Scientist: The target is the protein transport protein SEC23 from Gossypium: MVQPSLISYSFNSPPQPALLDVASISADHILLLDSYFSIVVFHGMTIAQWRNMGYQNQPEHQAFALLLEAPQVDAQIIIRDRFPVPRLVVCDQHGSQVSNFP

The starting minibinder is: SSAERREYLKALLKLADKLAEEQEEYLREARKSGGKYGGYTEEQIARAIERNSRIRRLIRRALAAD

This is the structural model for those sequences.
Amino acid sequence: MVQPSLISYSFNSPPQPALLDVASISADHILLLDSYFSIVVFHGMTIAQWRNMGYQNQPEHQAFALLLEAPQVDAQIIIRDRFPVPRLVVCDQHGSQVSNFP
Amino acid sequence: SSAERREYLKALLKLADKLAEEQEEYLREARKSGGKYGGYTEEQIARAIERNSRIRRLIRRALAAD
């Protein structure tokens, strides 16, 4: 219950609770939304574009691969400790589901 | 920019609204089914609804401030 509802991830800072201001919200940010039933990893538009282009699979873009991984690791920690087990959903700013776990 | 932030917040609100619809459906089904649905009790569902309602209020306030 003390888990923050929204956490923002970016290249230039550690994960932090989202304040819904310009610094926390950008197309190159990822949000981790804890809606109790569902843990949602929400990719900003730039993140989604880079992911679709496969940048995370290129050795020169290791920082991007790490940025994509960080909210997944944190989501798994929440899921591990919660009963009933929440659903993990990954989606993006266009509303496309990246990874559906029915 | 302010426009990018606004579009981001609208997309986020749309997601939170969809989650709210799902949670309300779970509550209706739990009430029909002896207090549980999808592995969740009515109390757990009500907690999820309240948590998501706080998120939606924050997003709406942020959108209104623009």
């Amino acid at each position: 219950m003390v888990q923050p509802s929204l956490i923002s991830y970016s290249f230039n800072s550690p994960p932090q609770p989202a304040l819904l201001d310009v610094a926390s919200i950008s197309a190159d940010h990822i949000l981790l939304l804890d809606s109790y039933f569902s843990i949602v990893v929400f990719h900003g538009m730039t993140i989604a574009q880079w992911r679709n282009m496969g940048y995370q699979n290129q050795p020169e873009h290791q920082a991007f691969a790490l940025l994509l991984e960080a909210p997944q690791v944190d989501a798994q920690i929440i899921i591990r400790d919660r009963f009933p087990v929440p659903r993990l959903v990954v989606c993006d700013q266009h509303g496309s589901q990246v990874s559906n776990f029915p | 920019s302010s426009a990018e932030r606004r579009e981001y917040l609208k997309a986020l609100l749309k997601l939170a609204d969809k989650l709210a619809e799902e949670q309300e459906e779970y509550l209706r089904e739990a009430r029909k089914s002896g207090g549980k649905y999808g592995g969740y009790t009515e109390e757990q569902i009500a907690r999820a609804i309240e948590r998501n309602s706080r998120i939606r209020r924050l997003i709406r306030r942020a959108l209104a401030a623009d």

All structures and binding effects here are predictions, not measurements, and may be mistaken.

What do Tyr8Phe in the binder's first helix and Ile55Ala in its second do?

Colleague: Computed binding goes down sharply. In the parent, Tyr8 rests against target Ile25, Leu31 and Phe42, and Ile55 against target Ser5 and Leu33. The candidate has no reliable placement. Alanine may leave a gap, but neither mutation is tested alone.

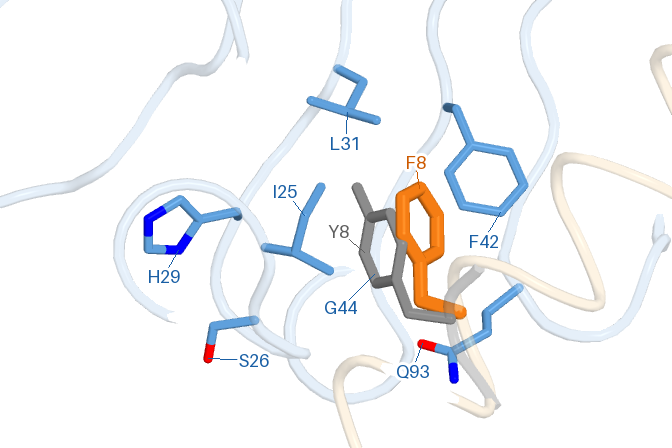
Tyr8Phe overlaid on the parent's pose near target Ile25, Leu31 and Phe42, with the old side chain gray, the new orange and target residues blue. The close-ups each come from a single predicted structure, whose polar contacts are dashed; only those that persist from model to model count as bonds in the text.

Scientist: What about Glu22Asp, in helix 1?

Colleague: Predicted binding is essentially unchanged, so the parent stays. The shorter aspartate loses the salt bridge to target Arg87, suggesting that this pairing contributes little here.

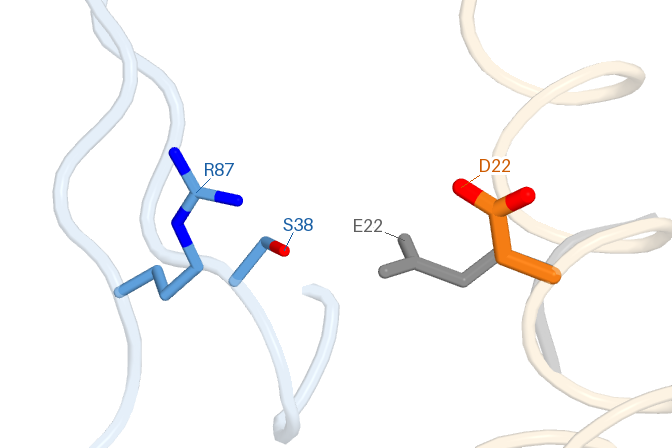
Glu22Asp beside target Ser38 and Arg87.

Scientist: And Leu19Gly in helix 1 with Gln44Asn in helix 2?

Colleague: Predicted binding is reduced. Leu19 only grazes target Leu33 and Val40, while Gln44 leans on target Pro84. The new contacts are uncertain, though glycine might loosen the helix.

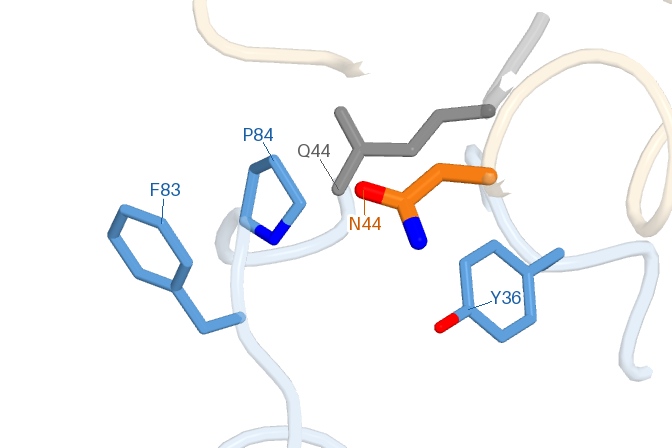
Gln44Asn near target Tyr36, Phe83 and Pro84.

Scientist: Suppose Tyr8Phe comes with its neighbour, Glu7Asp.

Colleague: Computed binding goes up, and this becomes the parent. Glu7 hardly reaches target Gln93, whereas Asp7 hydrogen-bonds to it and to target His94. Phe8 keeps tyrosine's partners and adds target Ala27, so the hydroxyl seems dispensable on this largely hydrophobic patch. Binder Leu15 and Leu19 also pick up target Phe101. Either mutation could be responsible.

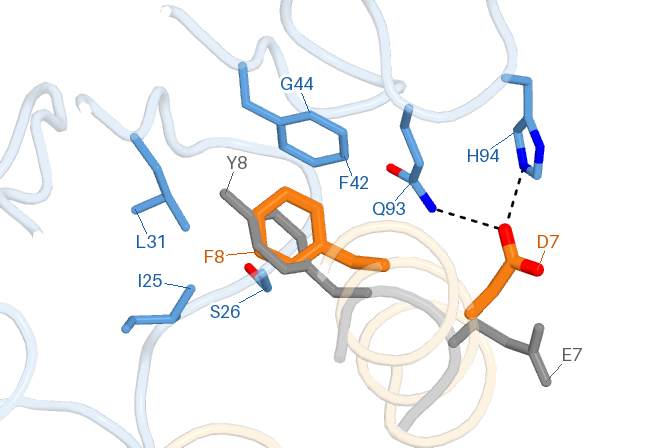
Tyr8Phe and Glu7Asp with target Ile25, Phe42, Gln93 and His94.

Scientist: How does Arg51Lys fare, in helix 2?

Colleague: It improves predicted binding and is carried forward. Lysine keeps the salt bridge to target Asp34 and adds a hydrogen bond to target Ser5. Unlike the arginine, it is not close to target Arg82, which probably eases repulsion between positive charges.

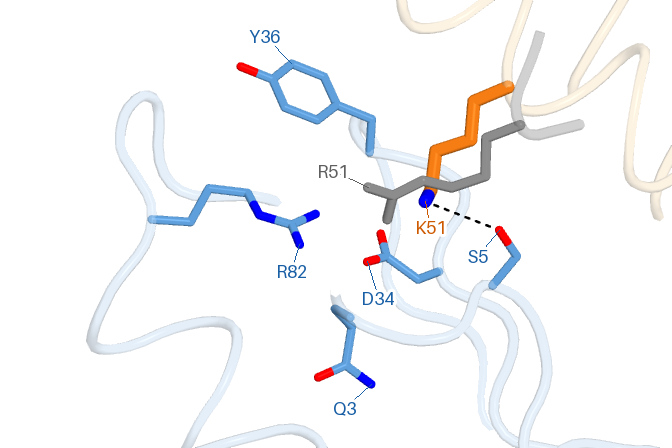
Arg51Lys among target Ser5, Asp34 and Arg82.

Scientist: What happens with Lys14His, in helix 1?

Colleague: Computed binding drops steeply. Neither side chain holds a steady contact with the target. The binder sits differently, but the contacts don't explain why.

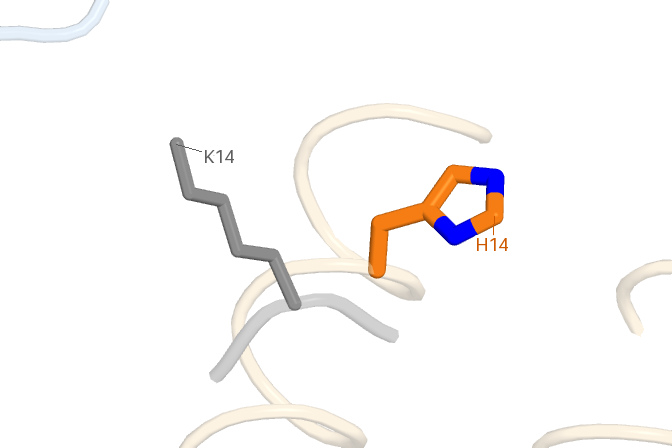
Lys14His, with the parent overlaid on the new pose and no target residue near enough to draw.

Scientist: And Lys14His together with Ala48Val, in helix 2?

Colleague: Predicted binding is greatly reduced. Ala48 nestles against target Tyr36 and Phe37, while the bulkier valine meets target Val2 and Phe37. The binder shifts, and its Lys51 loses the salt bridge to target Asp34. His14 still has no steady partner, and since it is costly alone, valine may not be to blame.

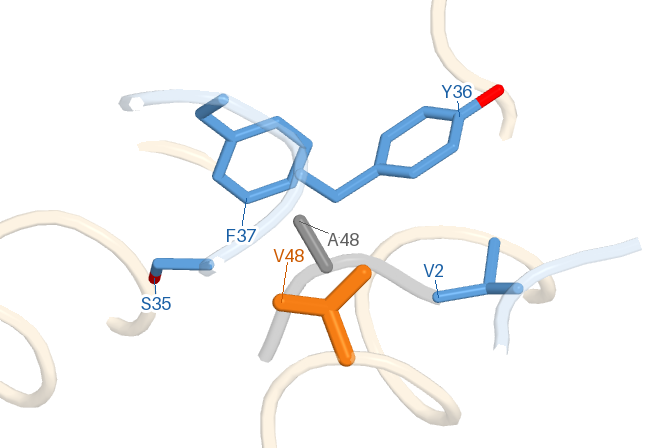
Ala48Val near target Val2, Tyr36 and Phe37.

Scientist: What if Lys14His is paired with Gly38Lys, in the binder's loop?

Colleague: Computed binding goes far down. Neither position engages the target steadily, before or after. The binder moves, its Leu9 gaining target Asp21 and Val22 while its Phe8 and Leu12 lose target Leu31, possibly a poor trade in hydrophobic packing.

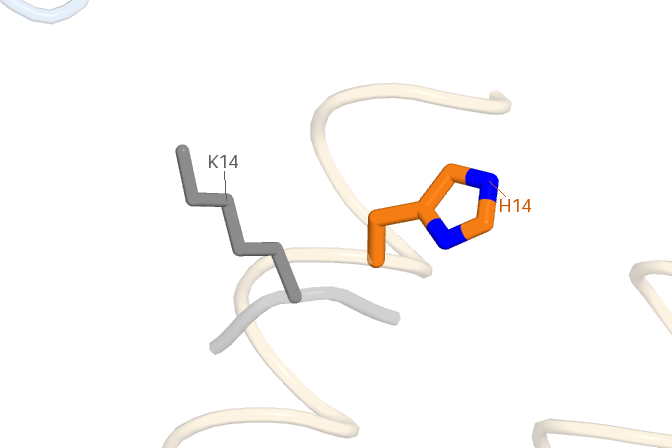
Lys14His in an overlay of the parent on the new pose, with no target residue within drawing range.

Scientist: How about Leu15His and Glu25Val, both in helix 1?

Colleague: They strongly reduce predicted binding. Leu15 lies against target Leu33, Val40, Phe42 and Cys91, while Glu25 has no lasting partner. No dependable pose emerges, but polar histidine plausibly suits that greasy strand surface poorly.

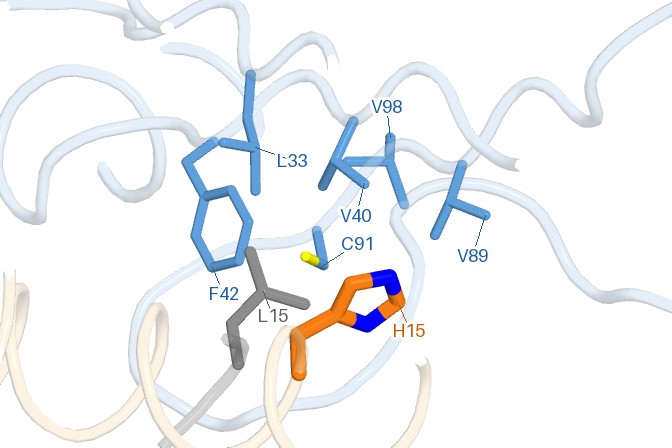
Leu15His among target Leu33, Val40, Phe42 and Cys91.

Scientist: What does Ala62Leu do, late in helix 2?

Colleague: Computed binding falls a long way. Alanine fits against target Leu20, and with leucine the binder cannot be placed with confidence. There may be room only for a small side chain.

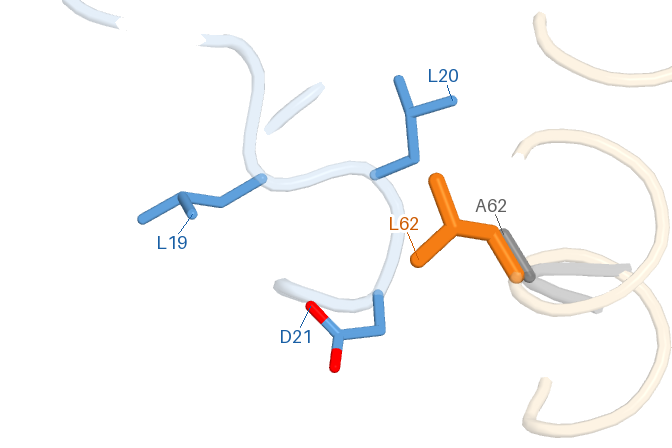
Ala62Leu overlaid on the parent's pose beside target Leu19, Leu20 and Asp21.

Scientist: Consider Arg5Met, Phe8Gly and Glu22Lys in helix 1, plus Ile59Leu in helix 2.

Colleague: Predicted binding is much reduced. In the parent, Arg5 hydrogen-bonds to the backbone of target Leu20, a residue that binder Ile59 also touches. The candidate's position is unresolved. Losing the Phe8 ring and putting lysine opposite target Arg87 could both hurt.

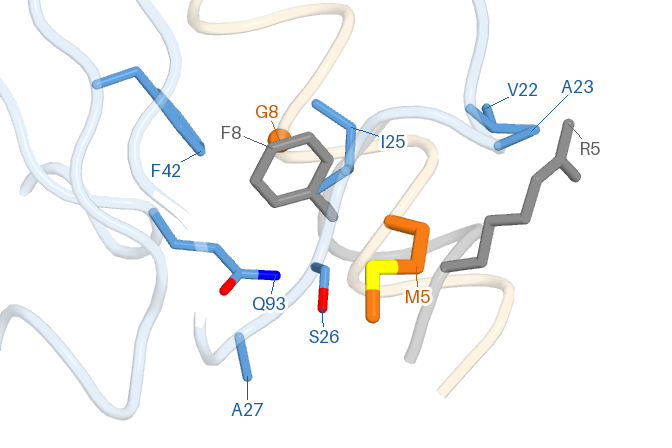
Phe8Gly and Arg5Met near target Val22, Ile25 and Phe42.

Scientist: And Ile45Leu alone, in helix 2?

Colleague: Computed binding goes down markedly. Both isomers contact target Phe37, so the contacts leave this result unexplained.

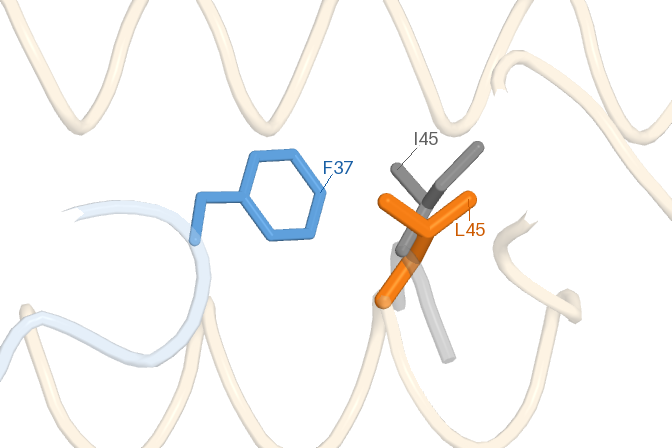
Ile45Leu beside target Phe37.

Scientist: What comes of Arg5Leu and Leu19Tyr, with Gln44Met and Asn52Tyr in helix 2?

Colleague: A large reduction in predicted binding, with no trustworthy pose. Leucine cannot make Arg5's hydrogen bond, and methionine replaces a glutamine resting on target Tyr36. Binder Leu19 and Asn52 both skim target Ser35, so two tyrosines might crowd that spot.

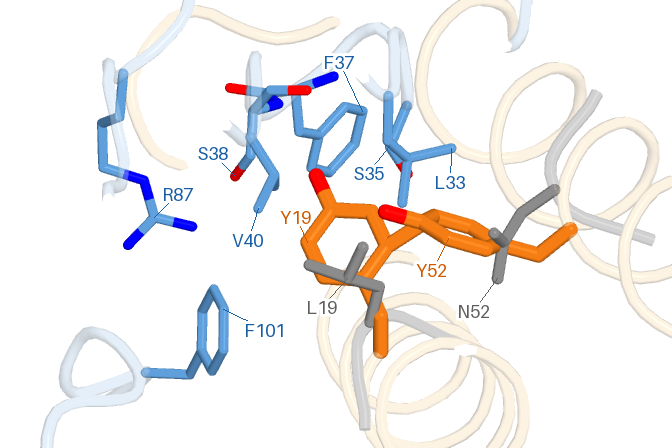
Leu19Tyr and Asn52Tyr overlaid on the parent's pose near target Leu33, Ser35 and Val40.

Scientist: How do Arg5Ser and Glu25Lys fare?

Colleague: Computed binding goes down heavily. Serine trades the backbone hydrogen bond for contact with target Val22 and Ile25, and binder position 25 remains unengaged. The binder slides, and its Phe8 loses target Ser26, Leu31 and Gly44, which may account for the drop.

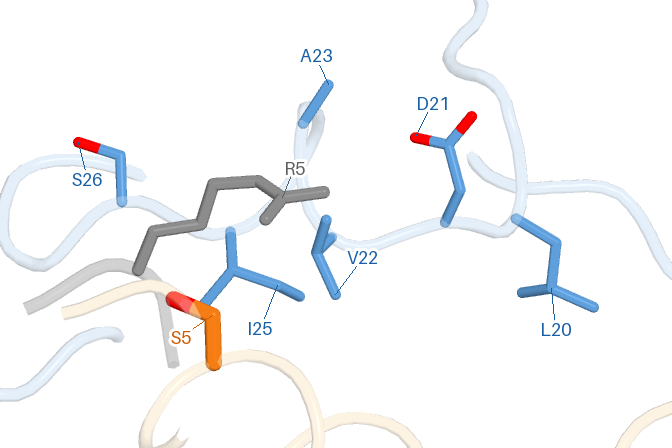
Arg5Ser near target Leu20, Val22 and Ile25.

Scientist: What about Ala11His in helix 1 and Tyr40Leu in the loop?

Colleague: Predicted binding is severely reduced. Ala11 sits against target Gln93, and Tyr40 against target Tyr36, Phe37 and Pro84. The new arrangement is unclear. Histidine may be too large, or leucine may cover those rings less well.

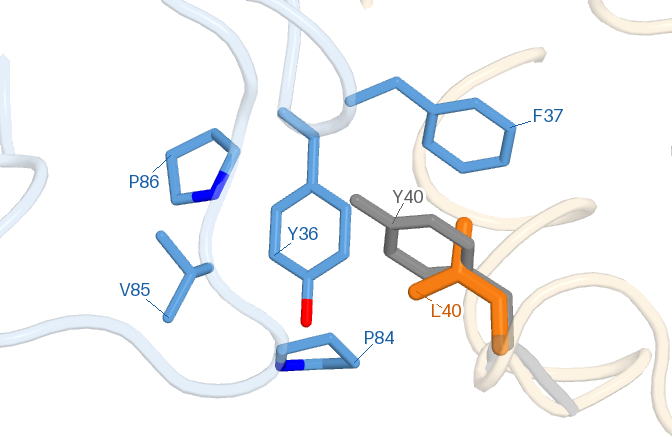
Tyr40Leu overlaid on the parent's pose near target Tyr36, Phe37 and Pro84.

Scientist: And Arg5Ala, Lys14His, Gly38Lys and Ile55Leu together?

Colleague: Computed binding goes up sharply, making this the parent. Ala5 gives up arginine's hydrogen bond and tucks against the hydrophobic target Val22 and Ile25. His14, unlike the unengaged lysine, meets target Gln97 and Val98 and hydrogen-bonds to the latter's backbone. Lys38 just brushes target Pro84, and Leu55 keeps target Leu33 but not Ser5. Binder Asp7 and Lys10 gain target Ser96, although binder Gln23 loses its hydrogen bond to target Ser35.

Scientist: Why does histidine behave differently here?

Colleague: Perhaps the mutations at binder positions 5 and 55 let helix 1 settle where histidine finds a partner. No single mutation can take the credit.

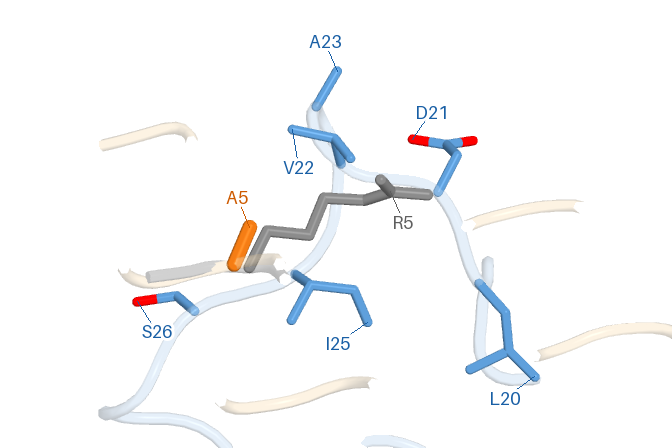
Arg5Ala near target Leu20, Val22 and Ile25.

Scientist: What do Lys10Arg and Glu22Val do, in helix 1?

Colleague: Predicted binding is greatly reduced, and the placement becomes uncertain. The parent's Lys10 touches target Ser96, and its Glu22 pairs with target Arg87. Valine cannot form that bridge, but Glu22Asp loses it at little cost, so valine's low helix propensity or arginine's bulk may matter more.

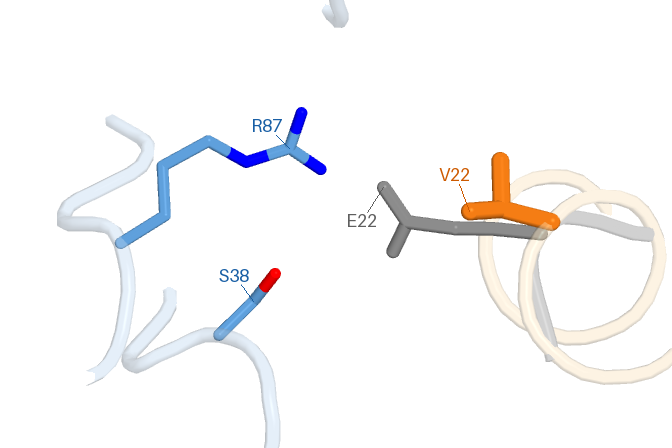
Glu22Val overlaid on the parent's pose beside target Ser38 and Arg87.

Scientist: And Ala5Tyr?

Colleague: Computed binding goes down steeply. Alanine fits against target Val22 and Ile25, while tyrosine yields no convincing pose. Its rigid ring may not fit where a methyl group or flexible arginine can.

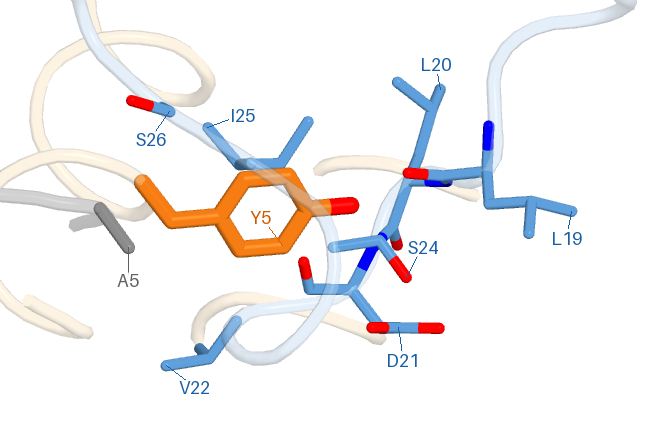
Ala5Tyr overlaid on the parent's pose near target Leu20, Val22 and Ile25.

Scientist: Which design comes out best overall?

Colleague: The one carrying Arg5Ala, Glu7Asp, Tyr8Phe, Lys14His, Gly38Lys, Arg51Lys and Ile55Leu. Its predicted binding is much improved over the start, and its interface is confidently modelled: SSAEARDFLKALLHLADKLAEEQEEYLREARKSGGKYKGYTEEQIARAIEKNSRLRRLIRRALAAD

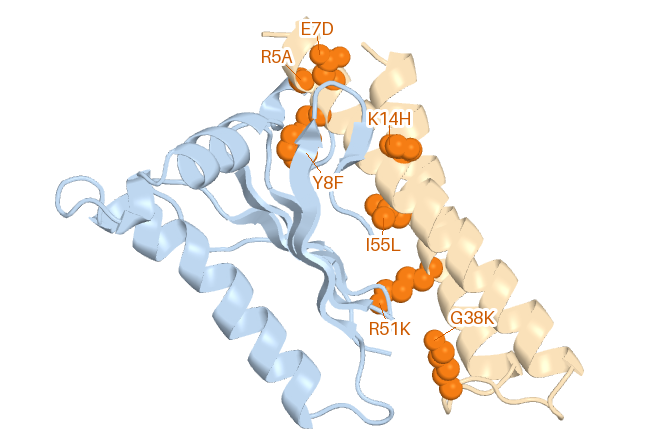
The final complex, with the target pale blue, the binder pale orange and side chains that differ from the start as orange spheres.

Scientist: So what does this target want from a binder?

Colleague: The predictions favor a hydrophobic face on helix 1, with binder Phe8, Leu12, Leu15 and Leu19 covering the target's strands around Leu31, Val40 and Phe42. Binder Tyr26, Tyr40, Ile45 and Ala48 form a second cluster around target Phe37. Among polar residues, they favor binder Lys51 near target Ser5 and Asp34, and binder Asp7, Lys10 and His14 along target Gly95 to Val98. That histidine is favored only alongside its companion mutations.

They also favor alanine at binder positions 5, 11 and 62, and disfavor tyrosine at 5 and leucine at 45 or 62. More tentatively, since the mutations come in groups, they argue against stripping away hydrophobic side chains at 8, 19 or 55, making position 15 polar, or removing the ring at 40.